# Designing a minibinder for a Paraburkholderia youngii dehydrogenase

A lone arginine stands out on a helix otherwise rich in valine, leucine, alanine and glycine. It marks the site considered here, on an NAD(P)-dependent short-subunit alcohol dehydrogenase from Paraburkholderia youngii.

Target sequence: MSNQDQNVVLIAGAGIGIGRATAKAFGALNYRVIVTAVLQAEGEAVTAEIRLAGGQAEFYTLNVRDTAACDVIGATVEKKYGAIDSVIANAGIAHKVPLDELTDEKWDLTMDIDLKGVFRIIRAALPGMKQKKSGSIVAVSSIMGIAYGWDEHAHYSAAKAGVVGLVRGGLAIQSH

Starting binder, 69 residues: MREILRALLRVFRRQGSDFFELEVLNLNEDGSPALIFVVNYDGDRATLYEIDPETGERTPLERFRVDPN

Predicted starting complex, target first:
Amino acid sequence: MSNQDQNVVLIAGAGIGIGRATAKAFGALNYRVIVTAVLQAEGEAVTAEIRLAGGQAEFYTLNVRDTAACDVIGATVEKKYGAIDSVIANAGIAHKVPLDELTDEKWDLTMDIDLKGVFRIIRAALPGMKQKKSGSIVAVSSIMGIAYGWDEHAHYSAAKAGVVGLVRGGLAIQSH
Amino acid sequence: MREILRALLRVFRRQGSDFFELEVLNLNEDGSPALIFVVNYDGDRATLYEIDPETGERTPLERFRVDPN
């Protein structure tokens, strides 16, 4: 009964910084907060903070590069609580790399996390959202990928511009 | 949804850069998309836009003051 009345939020990159603060804010709004993070200690600490403040949260270790893990977490949460009401795709890196040192490997890493990782975590929640025709997807982008340059962050900027295209062009149109 | 976006703006103002942007997709009751994003703000104000998913046109919905406390 109580699970049916409570909104569920899935947050990628919730262990530190903006992700941690976002998880705590959703806890204060009485969401059930699904905290995901690469580092177990950081994710467990955020989960404990939410619970100590009177909120409801649970933690899953997650690297958004891992497709199977994203899918399993999405399915597990949906089995326990039904459709995920909100996804916050916040996981990302911003490595400073001079353009003449930007190897394919460094490029691929940032693209795999900051763009494809955003897609993976969104995809994990889509089945329930589509079935209920309800839900919110929040993808964190940057104006530095759209309007401005950020020196030695070409790959970051490309990924963040791609996030805009993913949400606006790929996901928004599909509901027609 | 506006309450969630205002909470996120407070988080980003306290811990984020001056140049962040959020891409938000919300599904209406009929399943059609409603795309909203927030342009980075200067000082204590932010602008919330609605985006037409077919044209990309931005329509300002709201400009508001964000209290960091």
């Amino acid at each position: 009964m109580s699970n049916q009345d409570q909104n569920v939020v899935l947050i990628a990159g919730a262990g530190i910084g903006i992700g941690r603060a976002t998880a705590k804010a959703f806890g204060a709004l009485n969401y059930r907060v699904i905290v995901t993070a690469v580092l177990q200690a950081e994710g467990e600490a955020v989960t404990a903070e939410i619970r100590l403040a009177g909120g409801q949260a649970e933690f899953y270790t997650l690297n958004v590069r891992d497709t199977a893990a994203c899918d399993v977490i999405g399915a597990t949460v949906e089995k326990k609580y039904g459709a995920i009401d909100s996804v916050i795709a916040n996981a990302g890196i911003a490595h400073k790399v001079p353009l003449d040192e930007l190897t394919d490997e460094k490029w691929d890493l940032t693209m795999d996390i900051d763009l494809k990782g955003v897609f993976r975590i969104i995809r994990a929640a889509l089945p329930g959202m589509k079935q209920k025709k309800s839900g919110s997807i929040v993808a964190v982008s940057s104006i530095m990928g759209i309007a401005y340059g950020w020196d030695e962050h070409a790959h970051y900027s490309a990924a963040k511009a791609g996030v805009v295209g993913l949400v606006r062009g790929g996901l928004a149109i599909q509901s027609h | 949804m506006r309450e969630i976006l205002r909470a996120l703006l407070r988080v980003f103002r306290r811990q984020g850069s001056d140049f962040f942007e959020l891409e938000v997709l919300n599904l209406n009751e009929d399943g059609s998309p409603a795309l909203i994003f927030v342009v980075n703000y200067d000082g204590d104000r932010a602008t919330l836009y609605e985006i037409d998913p077919e044209t990309g046109e931005r329509t300002p919905l709201e400009r508001f003051r964000v209290d960091p406390n």

The structures and outcomes are all computational predictions, and none has been measured by experiment. Each variant carries substitutions in the binder and is compared with the working design, the best so far. Initially that is the starting binder, which the model cannot place reliably on the target.

1. What happens with serine in place of Asn26 and tyrosine in place of Phe37? The variant ranks lower. These strand substitutions shorten a polar side chain and add a hydroxyl to a ring, but the binder still has no dependable position.

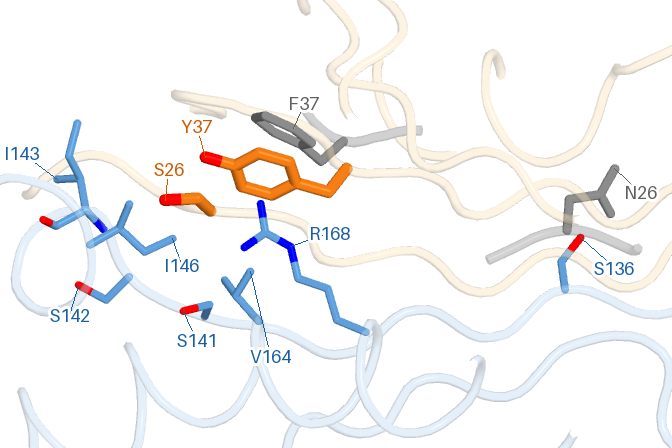
Ser26 and Tyr37, with old side chains gray, new ones orange and target residues, including Ser136 and Ile146, blue. The close-ups each come from a single predicted structure, whose polar contacts are dashed; a bond that most other predictions lack is treated as absent in the text.

2. How does the binder fare with histidine in place of Leu8 and tyrosine in place of Glu23? It is a poorer predicted binder. The helix loses a hydrophobic side chain and the first strand a charge. With placement still uncertain, no contact explains the result.

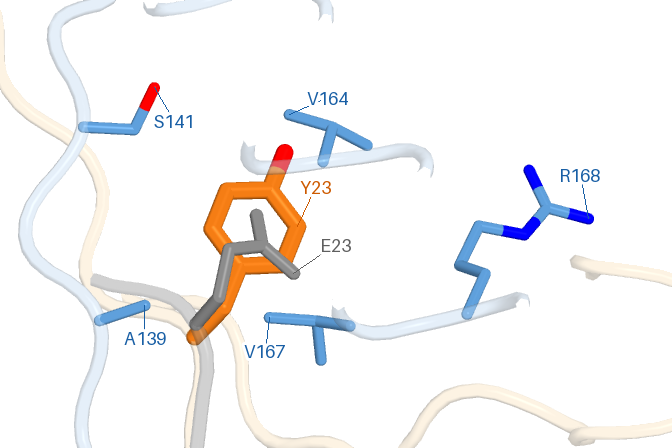
Tyr23, with target Val164, Val167 and Arg168.

3. What about tyrosine in place of Glu3 and histidine in place of Glu23? This is a predicted loss. Exchanging two acids for rings, in the helix and first strand, leaves the binding mode unresolved.

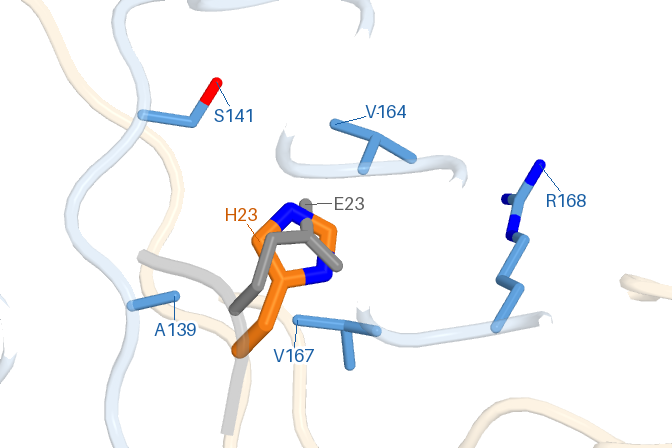
His23, with target Ala139, Val164 and Arg168.

4. What follows from isoleucine in place of Leu25 and glutamate in place of Pro33? The variant is inferior by the score. One substitution reshapes a first-strand side chain and the other charges the second strand. Without a reliable complex, their effects cannot be separated.

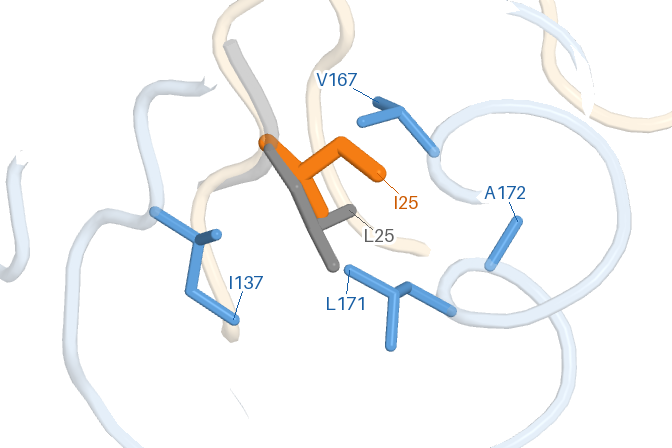
Ile25, with target Ile137, Val167 and Leu171.

5. What comes of histidine in place of Gln15 and phenylalanine in place of Gly16? The pair is predicted to diminish binding. It adds rings where the helix meets a loop and removes a flexible glycine, again without a credible docking position.

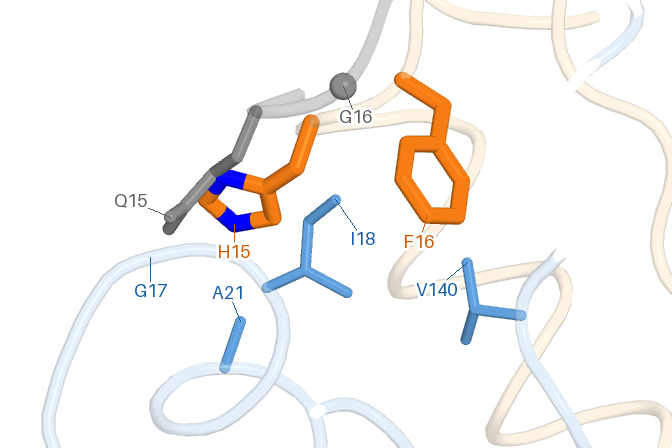
His15 and Phe16, with target Ile18, Ala21 and Val140.

6. What does histidine in place of Asn26 do alone? It is predicted to boost binding, and this becomes the working design. The binder now settles on the target, with His26 hydrogen-bonding to target Ser136 and the first strand pairing with a target strand. Since serine, tried with another substitution, gives no such placement, histidine's reach and geometry may matter more than polarity alone.

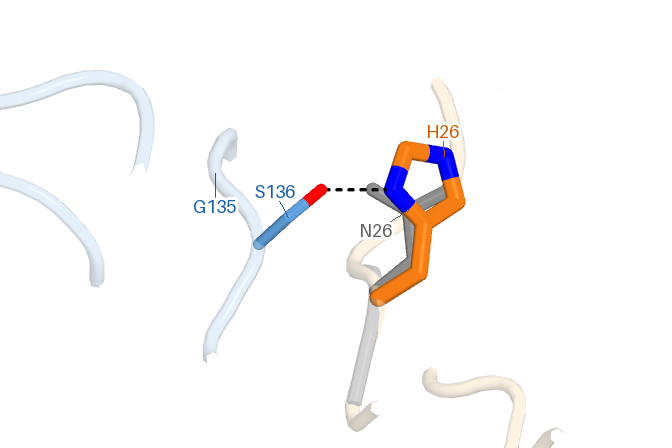
His26, with target Gly135 and Ser136.

7. What is the effect of isoleucine in place of Phe19 and tryptophan in place of Glu23? The ranking holds about level, so neither is kept. Loop residue 19 retains target Ile143 but loses Met144. Trp23 keeps the backbone hydrogen bond to target Ala139 and the contact with Val164, but gives up Val167 and glutamate's salt bridge to Arg168. That bridge appears dispensable.

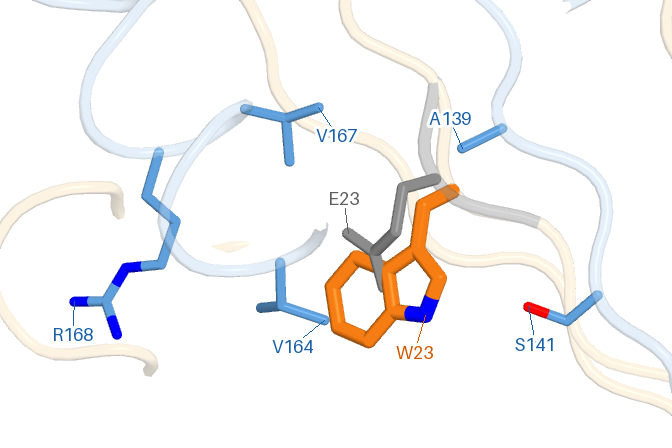
Trp23, with target Ala139, Val164, Val167 and Arg168.

8. What about methionine in place of Glu21 and arginine in place of Glu23? The result is a poorer predicted binder, no longer reliably placed. In the working design, both glutamates make backbone hydrogen bonds, to target Ser141 and Ala139 respectively. Arg23 would put a positive charge near target Arg168, so repulsion is plausible, though Met21 may contribute.

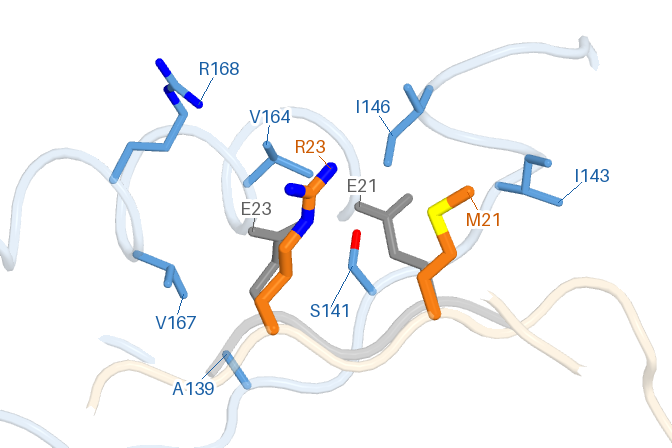
Met21 and Arg23, with target Ala139, Ser141 and Arg168.

9. How does leucine in place of Met1 fare? Predicted binding is essentially unchanged, and methionine stays. Either residue at the chain's tip only grazes target Ser136. A new contact between binder Leu27 and target Met129 brings no evident benefit.

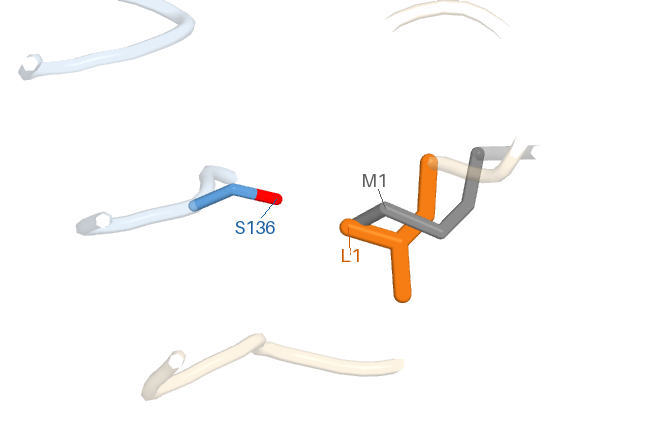
Leu1, with target Ser136.

10. What does tyrosine in place of Phe20 do? It ranks about the same and is not adopted. Both rings merely brush target Ile143 from the first strand, so the added hydroxyl seems to have little to act on.

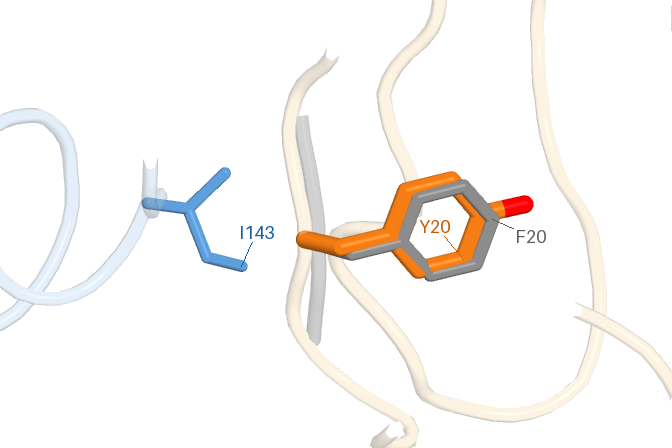
Tyr20, with target Ile143.

11. What if tyrosine in place of Phe20 comes with serine in place of Leu35? This is a predicted loss, and the placement becomes uncertain. Leu35, on the second strand, rests against target Arg168 in the working design. Because Tyr20 alone is neutral, serine is the likely cause, probably being too small and polar to cover the arginine's hydrocarbon stem.

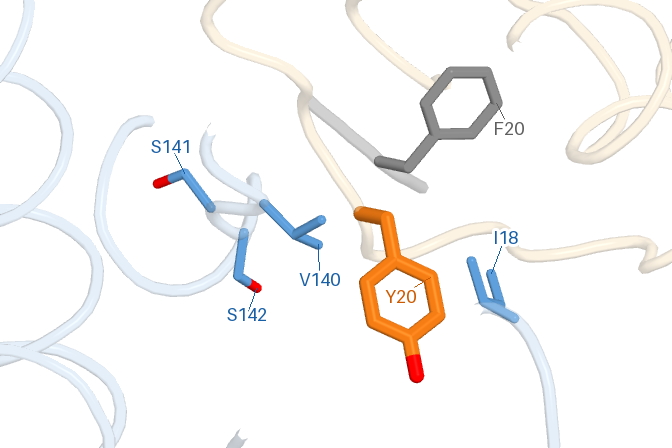
Tyr20, with target Val140, Ser141 and Ser142.

12. What happens with tyrosine in place of Leu8 and valine in place of Leu25? The variant ranks lower and loses its defined position. Before the change, Leu8 lies against target Val138, while Leu25 touches target Ile137 and Leu171. Tyrosine may crowd the helix interface, but neither substitution is tested alone.

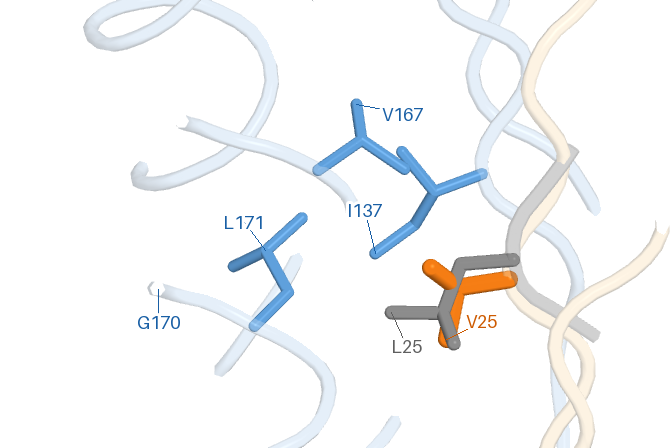
Val25, with target Ile137, Val167 and Leu171.

13. What about alanine in place of Leu25? There is no appreciable predicted change, and leucine stays. Alanine loses the packing against target Ile137 but keeps the backbone hydrogen bond to it and still touches Leu171. Tolerance of so small a residue points toward Tyr8 in the previous loss, though valine's branching could also matter.

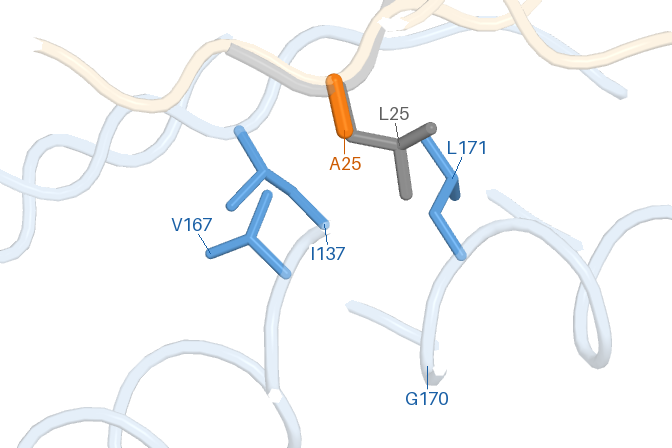
Ala25, with target Ile137, Val167 and Leu171.

14. What follows from aspartate in place of Glu21 and phenylalanine in place of Leu27? The variant is comparable by the score and is set aside. The shorter acid preserves the backbone hydrogen bond and packing with target Ser141. Phe27 adds target Met129 to leucine's contacts with Lys133, Ser134 and Gly135, without a net predicted gain.

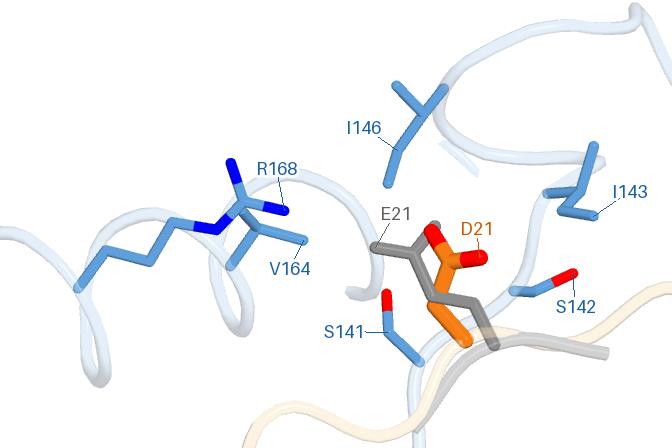
Asp21, with target Ser141, Ser142 and Ile143.

15. What comes of valine in place of Ala7 and phenylalanine in place of Leu27? This is a better predicted binder, and both carry forward. Where alanine skims target Leu29, valine meets target Phe26. Phe27 keeps leucine's contacts and adds target Leu126, Met129 and Lys130. Elsewhere, binder Glu3 hydrogen-bonds to target Tyr31 and binder Leu8 reaches target Ile88, while the Arg168 salt bridge and Leu25's packing on target Ile137 disappear. Fuller hydrophobic contact may explain the result, but neither substitution earns sole credit.

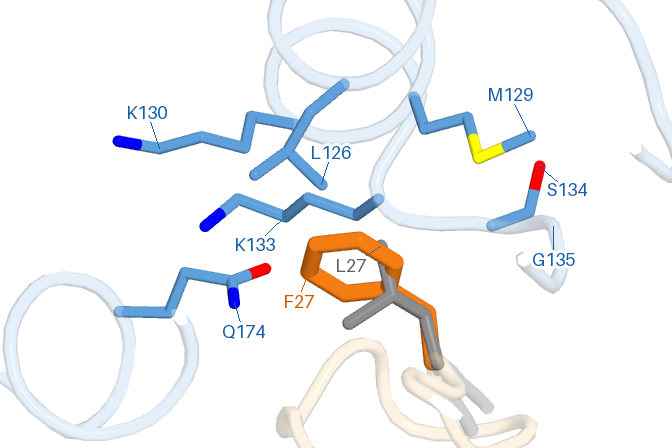
Phe27, with target Leu126, Met129, Lys130 and Lys133.

16. How do leucine in place of Glu23 and isoleucine in place of Leu25 fare? They give a predicted gain and join the working design. Leu23 adds target Val163 to Val164 and Val167, surroundings that should suit a hydrocarbon better than an acid. Ile25 trades target Leu171 for Ile122 and Val167. Both backbone hydrogen bonds persist, and binder Pro53 and Glu54 now engage target Arg168. Ile25 also appears in a lower-ranking variant, so its value may depend on context.

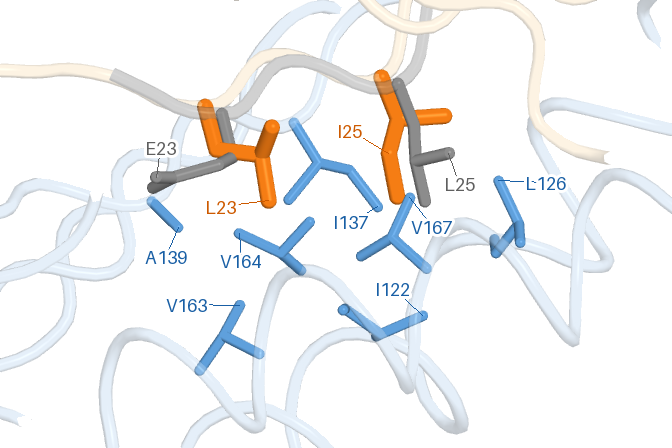
Leu23 and Ile25, with target Ile122, Val163, Val164 and Val167.

17. What is the effect of glutamate in place of Phe19 and alanine in place of Phe20? The variant ranks higher and becomes the working design. Phe19 presses against target Ile143, Met144 and Tyr148, whereas glutamate only grazes Ser142 and Ile143. Position 20's faint contacts shrink to target Ser142. These reduced contacts do not explain the improvement.

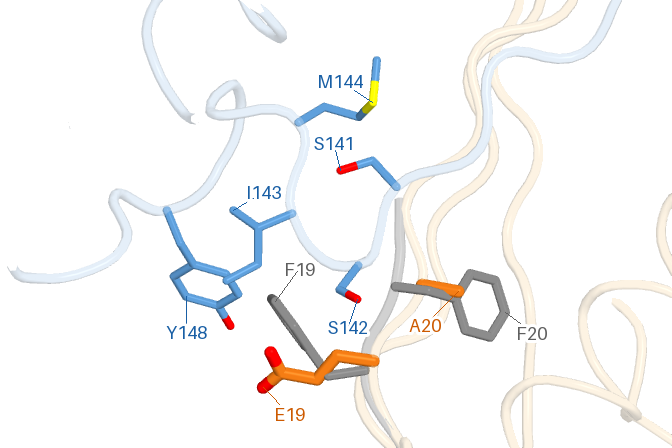
Glu19 and Ala20, with target Ser141, Ser142, Ile143 and Met144.

The best design overall carries Val7, Glu19, Ala20, Leu23, Ile25, His26 and Phe27. It ranks far above the start, and its interface is modeled with confidence.

Final binder: MREILRVLLRVFRRQGSDEAELLVIHFNEDGSPALIFVVNYDGDRATLYEIDPETGERTPLERFRVDPN

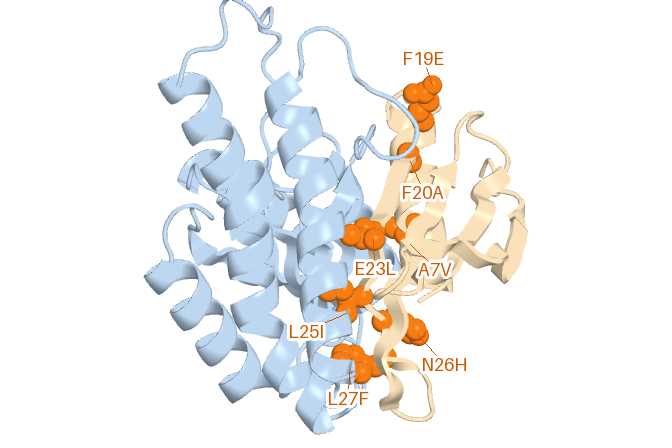
The final complex, with the target pale blue, the binder pale orange and side chains differing from the start as orange spheres.

The predictions favor a binder strand paired with the target's, with backbone hydrogen bonds from binder positions 21, 23, 25 and 27 to target Ser141, Ala139, Ile137 and Gly135. Along it, they favor histidine at 26 facing target Ser136, aliphatic residues at 23 and 25 around target Val167, and phenylalanine at 27 beside target Leu126 and Met129.

On the binder helix, hydrophobic residues at 4, 7, 8, 11 and 12 cover target Ile18, Phe26, Ile88, Val138 and Val140, while Glu3 bonds to target Tyr31. Target Arg168 is met by packing from binder Leu35, Ile51 and Pro53 and by backbone hydrogen bonds from positions 53 and 54, with no apparent need for a salt bridge.

Rings at binder positions 19 and 20 look unnecessary. The predictions argue against serine at 35 and, more tentatively because they are tried only in pairs, against arginine at 23 and polar rings at 8.